# A nanobody against ribosomal protein bS20

The starting design was a 124-residue nanobody (VHH) seated against a helix and the adjoining loop of small ribosomal subunit protein bS20 from a Bacillota bacterium. All structures and binding effects described here were predicted by computation, and none was measured.

Target sequence: MANIKSQIKRIEVGERNNAHHSARKSETRTQVKKAELAIAAKNKEAAAVEVNKAISLLDKLSQDGIISTNSANRKKAHLQGELAAL

Starting nanobody: QVQLQESGGGLVQAGGSLRLSCAASGRTASSYIMGWFRQAPGKEREFVATVDSSGSVIVYADFVKGRFTLSRDNAKNMVYLQMNSLKPEDTAVYYCGAQKVGPGGRPSLGFKYWGQGTQVTVSS

A model of the two together, with the target as the first chain:
Amino acid sequence: MANIKSQIKRIEVGERNNAHHSARKSETRTQVKKAELAIAAKNKEAAAVEVNKAISLLDKLSQDGIISTNSANRKKAHLQGELAAL
Amino acid sequence: QVQLQESGGGLVQAGGSLRLSCAASGRTASSYIMGWFRQAPGKEREFVATVDSSGSVIVYADFVKGRFTLSRDNAKNMVYLQMNSLKPEDTAVYYCGAQKVGPGGRPSLGFKYWGQGTQVTVSS
Repeated sequence: MANIKSQIKRIEVGERNNAHHSARKSETRTQVKKAELAIAAKNKEAAAVEVNKAISLLDKLSQDGIISTNSANRKKAHLQGELAAL
Repeated sequence: QVQLQESGGGLVQAGGSLRLSCAASGRTASSYIMGWFRQAPGKEREFVATVDSSGSVIVYADFVKGRFTLSRDNAKNMVYLQMNSLKPEDTAVYYCGAQKVGPGGRPSLGFKYWGQGTQVTVSS
């Protein structure tokens, strides 16, 4: 059996990892909102900048296993399609 | 719906500052996405800055380069554009714009409501 100190350490690491993942997801959601705001403003230059930042964050979340590849690809395709329609 | 009134325009020398205000009135004015646009003579209206309904997410046009700051006070239904280090090319009529938030809090496809504009003239 793992000792009590080892089990406490595992719980503390898990809580820290969950907080880290939540912060990165929140950062990414904010960047997606920025991209959509720029698209809604009909400004190709600003939209391209904000979409590229959002894609980078989505790719990093997917590579680190925080979100699925399918989820990342869906969001990227949506943003890229909106950008192209400007 | 929402009614918008801009103020704070005027004549200023290059390097100077102006603060534009946009008063929003009407039902649910605080739930709109707000923005500033500008139009110089003979040119199309161009994006300057936009802010989400919470006031926490802001996007600027590239030409702003940190010279302008957009802020929002939902308690007063006001949106402000602080313009610093003004240049002659910033001369334009500045318009406050608004759009409804779509399903799930996402922006809709375009600004629908506009004020009448305020003139900003920057002399060299």

Numbering is sequential along each chain and follows no antibody scheme. The target's L37 lay at the center of the site, surrounded by the binder's I33 (CDR1), T50, V57 and V59 (CDR2), and P107 (CDR3). Toward the end of the helix, the binder's framework residues F37 and F47 and its CDR3 residue F111 covered target A41. Framework D62 sat close to the like charge of target E45.

Each variant was made from, and compared with, the best design so far, called the template.

## Variant 1

The edit was P to L at position 107 in CDR3, where the proline rested on target E36 and L37. The modelled interface improved, and this variant became the template. L107 lay against target E36 and I39, while the binder's S108 gained backbone and side-chain hydrogen bonds to target E82 and a contact with A85. Binder F111 lost its contact with target A41. Replacing the rigid proline probably let the loop settle against a second helix.

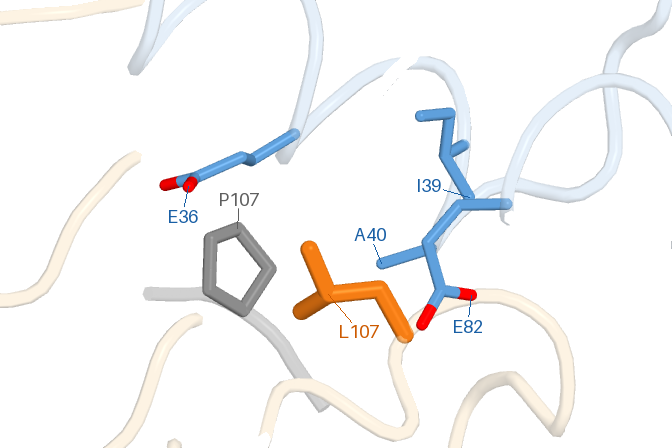
P to L at position 107, with the old side chain (gray) laid onto the pose of the new one (orange) beside target E36, I39, A40 and E82 (blue). Throughout, dashed lines are the polar contacts of just the one model drawn; a bond that most other predictions lack is treated as absent in the text.

## Variant 2

In CDR1, I to P at position 33 replaced a side chain that touched target L37. The edit was predicted to weaken binding and was not kept. P33 still reached L37, and binder F111 regained target A41, but L107 left target I39 and S108 lost both hydrogen bonds to target E82. In this template, the cost seemed to come from a displaced CDR3.

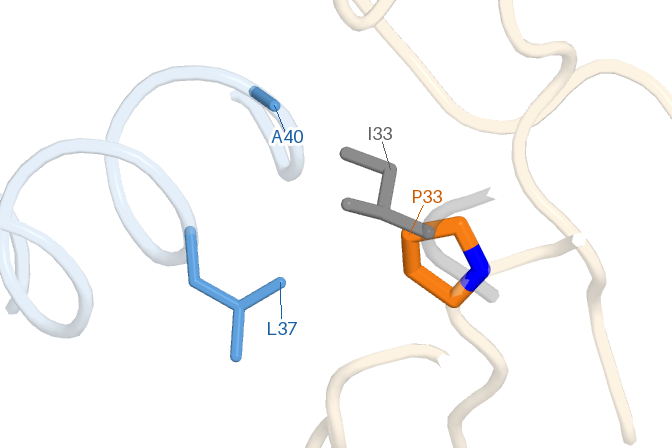
I to P at position 33, with target L37 and A40.

## Variant 3

This variant combined V to Q at position 59 in CDR2 with G to T at position 110 in CDR3. The valine lay on target K34 and L37, and the glycine grazed target A40 and K42. The calculation strongly disfavored the pair, and the template stood. No reliable binding pose emerged. A polar amide may have suited the valine's nonpolar seat poorly, or threonine may have strained the loop.

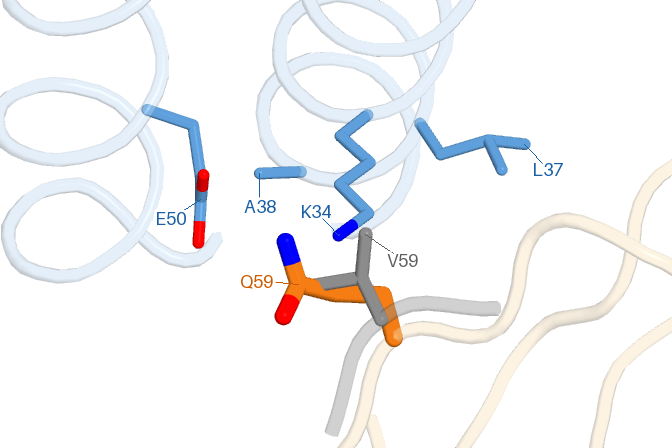
V to Q at position 59, with target K34, L37, A38 and E50.

## Variant 4

The edits were V to L at position 57 in CDR2 and S to D at position 108 in CDR3. V57 contacted target T30, K33, K34 and L37, while S108 bonded to target E82 and touched A85 and L86. The modelled interface deteriorated sharply, and both edits were dropped. The binder could not be placed with confidence. Leucine may have crowded the helix, and aspartate would be expected to repel E82, but the two effects were not separated.

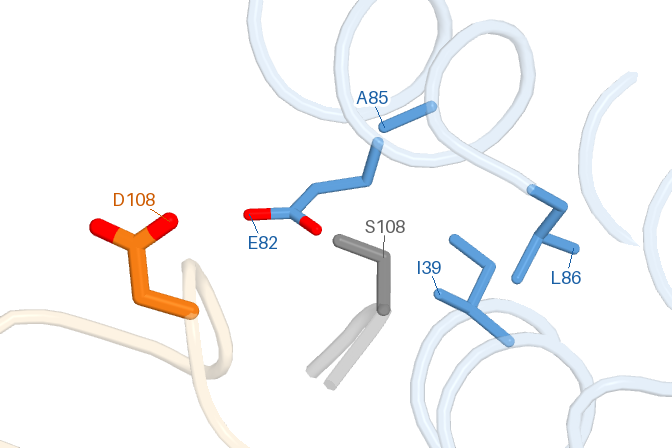
S to D at position 108, laid onto the template's pose, with target I39, E82, A85 and L86.

## Variant 5

S to G at position 108 removed the side chain that bonded to target E82 and met A85 and L86. The edit was computed to be unfavorable, so serine stayed. Glycine made no lasting contact with the target. The binder's T50 and L107 also came away from target L37 and I39, respectively, and its D62 moved off target E45. The serine hydroxyl had probably helped to anchor the loop.

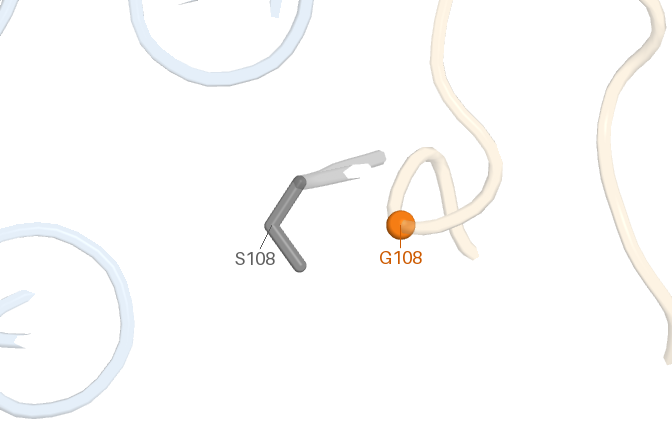
S to G at position 108, with the old binder laid onto the new pose and no target residue near enough to draw.

## Variant 6

T to H at position 50 changed a CDR2 residue that leaned on target L37. This was predicted to weaken binding greatly, and the template was retained. The model gave no dependable pose from which to read contacts. A plausible inference is that the imidazole ring needed more room than there was beside the helix.

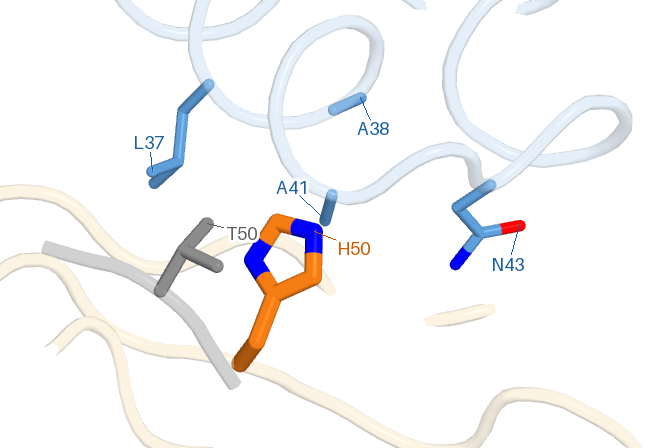
T to H at position 50, with target L37, A38, A41 and N43.

## Variant 7

V to L at position 57 was paired with G to N at position 104 in CDR3. The valine sat among target T30, K33, K34 and L37, whereas the glycine had no stable target contact. The pair was computed to be highly unfavorable and was discarded. The pose was again uncertain. Suspicion fell on the bulkier leucine, shared with variant 4, although the loop might also have needed glycine's flexibility.

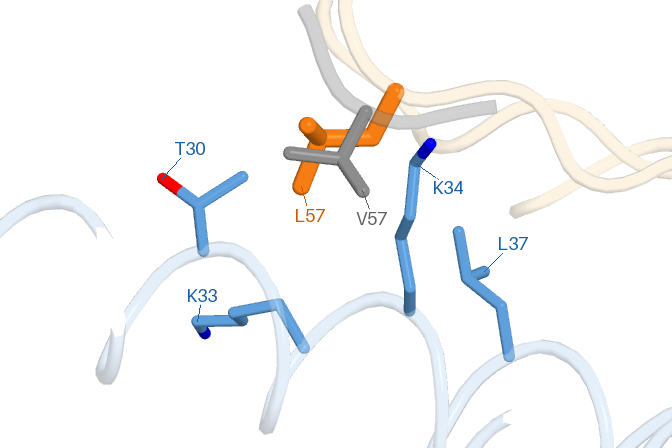
V to L at position 57, with target T30, K33, K34 and L37.

## Variant 8

S to T at position 108 added a methyl group to the residue that engaged target E82, A85 and L86. The calculation disfavored the edit, leaving the template unchanged. Threonine kept a hydroxyl but held no persistent contact with the target. A hydroxyl alone was apparently insufficient, perhaps because branching disturbed the geometry of the bonds to E82.

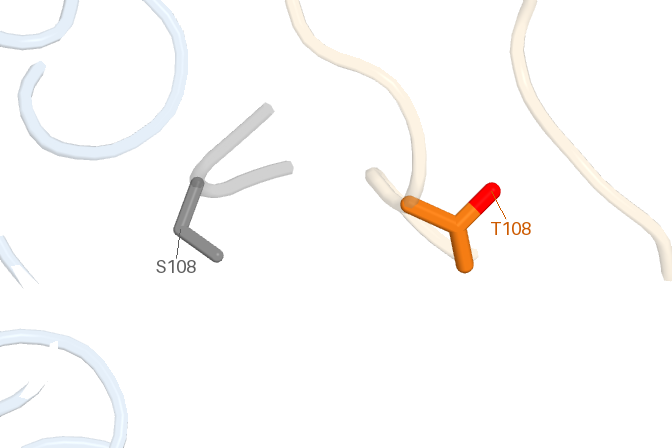
S to T at position 108, with the old binder laid onto the new pose and no target residue in drawing range.

## Variant 9

In CDR3, L to D at position 109 replaced a residue that only brushed target K42. Predicted binding was essentially unchanged, and the edit was not adopted. Aspartate touched K42 just as lightly and formed no salt bridge, while binder D62 moved away from target E45. The position seemed too peripheral for a complementary charge to matter.

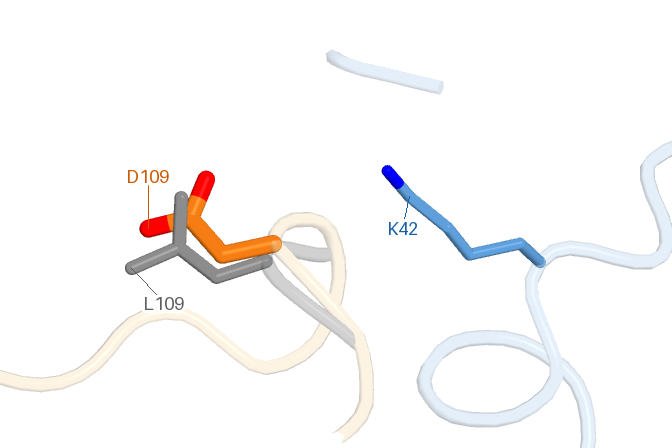
L to D at position 109, with target K42.

## Variant 10

T to F at position 50 put an aromatic ring where threonine had touched target L37. The modelled interface deteriorated severely, and threonine was kept. No trustworthy pose was found. Since polar histidine and nonpolar phenylalanine fared alike, their size was a likelier cause than their polarity.

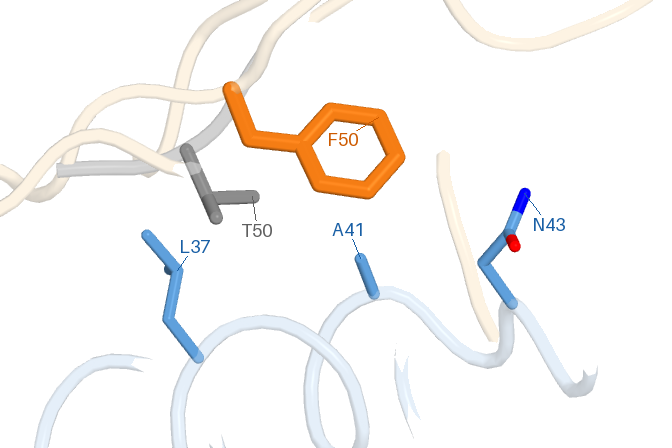
T to F at position 50, with target L37, A41 and N43.

## Variant 11

This variant carried T to V at position 50 and G to V at position 110. T50 met target L37, and G110 skimmed target A40 and K42. Together the edits were predicted to weaken binding markedly, and neither was retained. The binder's placement was unresolved. Valine is about the size of threonine, so bulk at position 50 was a poor explanation here. The lost hydroxyl might have mattered, as might a branched residue at position 110, which variant 3 also had.

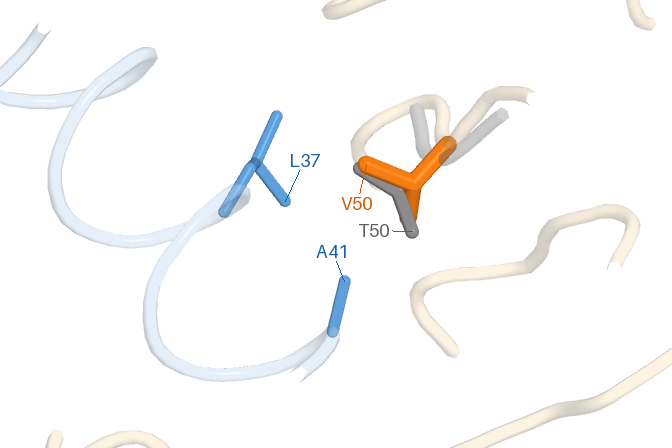
T to V at position 50, with target L37 and A41.

## Variant 12

D to T at position 52 in CDR2 came with G to F at position 105 in CDR3. The aspartate formed a salt bridge with target K33 and touched L37, while the glycine lay at the fringe of target H78 and E82. The calculation heavily disfavored the combination, and the template remained. No pose could be assigned with confidence. Loss of the charge pair, a ring crowding the second helix, or both could have been responsible.

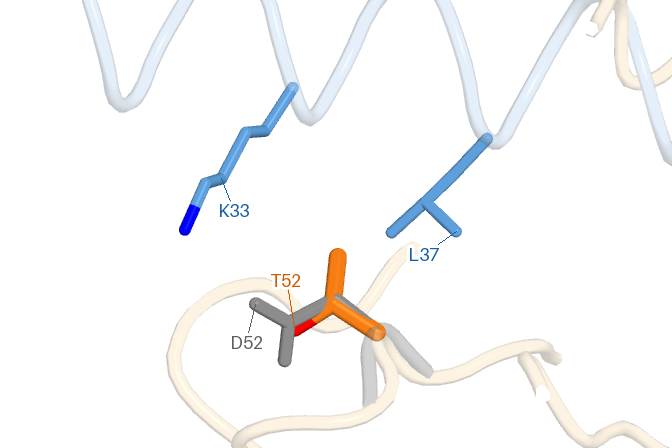
D to T at position 52, laid onto the template's pose, with target K33 and L37.

## Variant 13

F to Y at position 111 added a hydroxyl to the CDR3 ring resting on target A40. The edit was computed to be favorable and joined L107 in the new template. Y111 stayed on A40. Elsewhere, binder T50 lost its contact with target L37, and binder D62 no longer lay near target E45. Relief of that repulsion may have helped, but it had brought no gain in variant 9, so the contacts did not clearly explain the result.

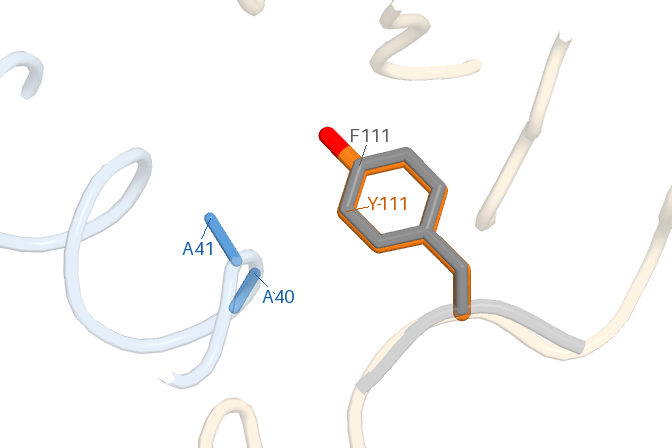
F to Y at position 111, with target A40 and A41.

## Variant 14

V to Q at position 59 was now made alone, replacing the valine on target K34 and L37. The modelled interface deteriorated greatly, and valine stayed. With no reliable pose once more, this edit was enough to produce the kind of loss seen in variant 3. The surface formed by L37 and the hydrocarbon stem of K34 probably suited a compact nonpolar group better than a longer, polar one.

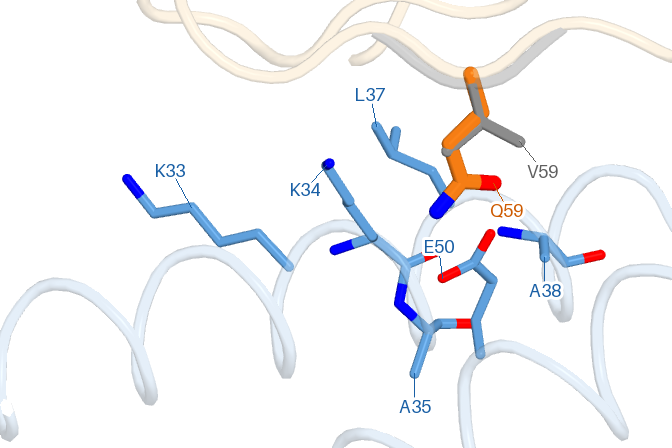
V to Q at position 59, laid onto the template's pose, with target residues including K34, L37, A38 and E50.

## Variant 15

Two CDR3 edits were combined, G to S at position 105 and S to D at position 108. G105 lightly touched target H78 and E82, and S108 bonded to E82 while resting on target A85 and L86. The pair was predicted to weaken binding and was set aside.

S105 had no stable contact, and D108 only grazed target K42. Binder L107 lost target I39 and a backbone hydrogen bond to E82, although T50 and Y111 picked up target L37 and A41, respectively. This withdrawal of the loop was consistent with repulsion between D108 and E82, though S105 may have contributed.

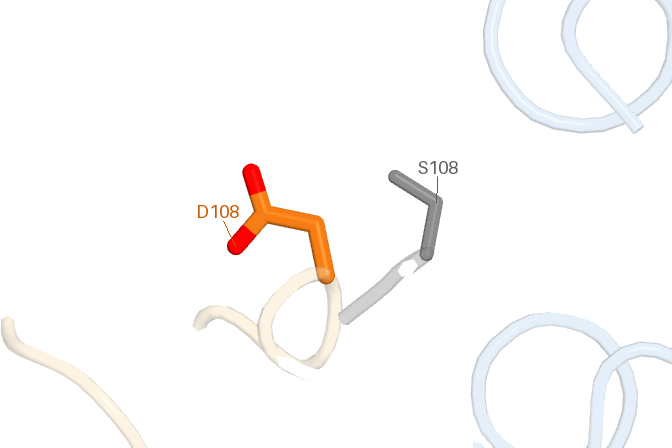
S to D at position 108, with the old binder laid onto the new pose and no target residue close enough to show.

## Variant 16

D to P at position 52 replaced the aspartate that paired with target K33 and touched L37. The edit was computed to be very unfavorable and was not carried forward. The model settled on no dependable pose. Proline both removed the charge and restricted the backbone, so the lost salt bridge, shared with variant 12, was a likely cause but not the only possible one.

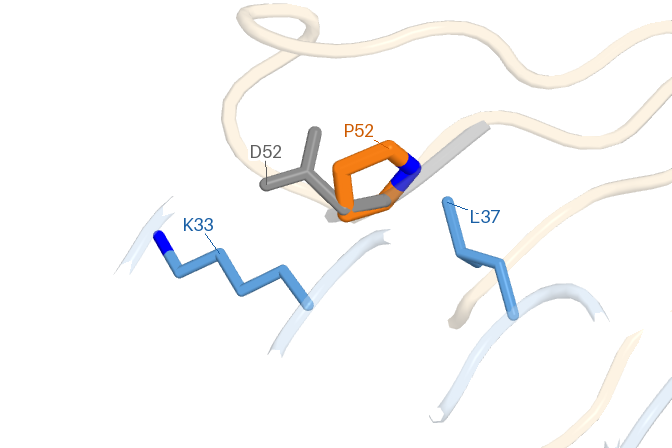
D to P at position 52, laid onto the template's pose, with target K33 and L37.

## Variant 17

In CDR2, I to T at position 58 changed a residue in glancing contact with target K34 and L37. The calculation disfavored it, and isoleucine was retained. T58 still brushed L37, and binder S108 gained a packing contact with target E82. These small shifts did not explain the loss. Isoleucine may have supported the shape of CDR2 from within the binder.

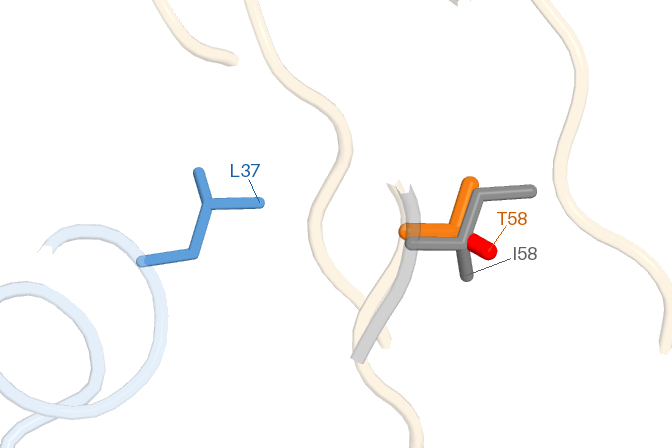
I to T at position 58, with target L37.

## Variant 18

V to L at position 57 was combined with L to D at position 107. V57 contacted target T30, K33, K34 and L37, while L107 lay on target E36 and I39 and made a backbone hydrogen bond with E82. Binding was predicted to weaken substantially, and the template stood. The pose was indeterminate. Aspartate would have brought a negative charge near two target glutamates. All three variants with L57 had also fared very poorly, though that edit was never made alone.

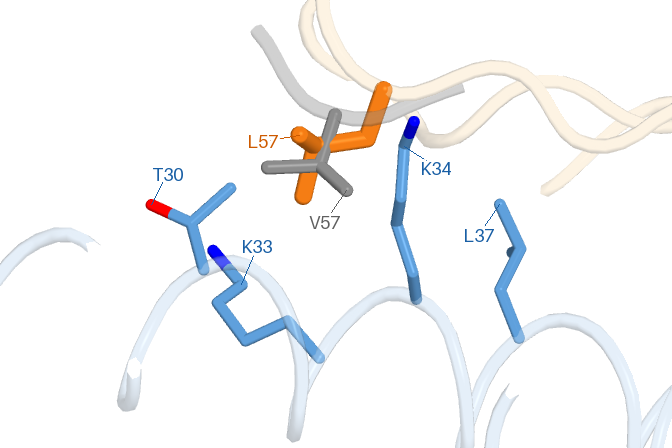
V to L at position 57, with target T30, K33, K34 and L37.

## Variant 19

The edits were I to P at position 33 and V to A at position 57. The isoleucine rested on target L37, and the valine on target T30, K33, K34 and L37. The calculation favored the pair, and the variant became the template.

P33 only grazed L37, and A57 kept just K33, but contacts appeared elsewhere. Binder S56 hydrogen-bonded to target K33, Q99 met target A40, and S108 gained a backbone hydrogen bond with target K42 while losing A85. The smaller side chains may have let the binder reseat itself. P33 alone had been disfavored in an earlier template and A57 was never isolated, so neither edit could take the credit.

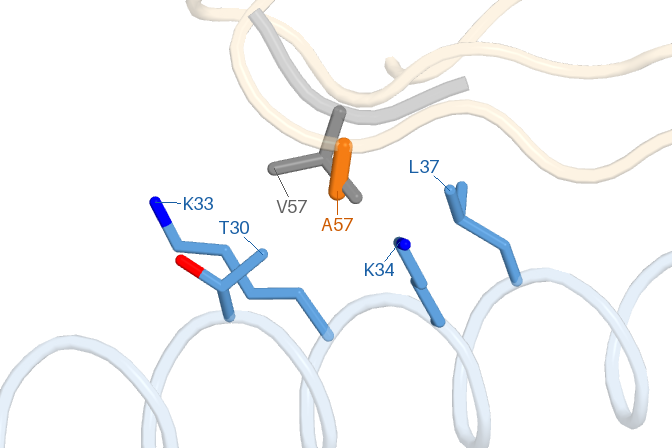
V to A at position 57, with target T30, K33, K34 and L37.

## The final design

Variant 19 was the best design overall, and its confidently modelled interface was greatly improved over the start. It carried I to P at position 33, V to A at position 57, P to L at position 107 and F to Y at position 111.

Final sequence: QVQLQESGGGLVQAGGSLRLSCAASGRTASSYPMGWFRQAPGKEREFVATVDSSGSAIVYADFVKGRFTLSRDNAKNMVYLQMNSLKPEDTAVYYCGAQKVGPGGRLSLGYKYWGQGTQVTVSS

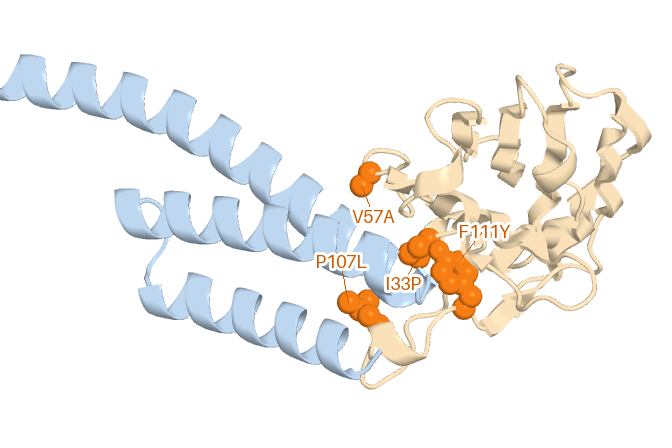
The final complex, with the target in pale blue, the binder in pale orange and the side chains that differ from the start as orange spheres.

## What this target wants from a binder

The predictions favored nonpolar cover along the target helix bearing L37, I39, A40 and A41, with polar anchors at target K33 and E82. On the binder, the cover came from a compact V59 on L37, a leucine at position 107 on I39, a tyrosine at position 111 on A40, and framework F37 and F47, which were never varied, on A41. Target K33 was held by the binder's negatively charged D52 and the hydroxyl-bearing S56. Target E82 was best served by serine at position 108, for which neither glycine nor threonine could substitute.

The calculations argued against rings at binder position 50, proline at 52, threonine at 58 and glutamine at 59. Less certainly, because the edits came in pairs, they disfavored leucine at 57, aspartate at 107 or 108, and replacement of the CDR3 glycines at 104, 105 and 110. Smaller residues at positions 33 and 57 were favored when introduced together, so an edit disfavored in one template could still belong to a better predicted interface in another.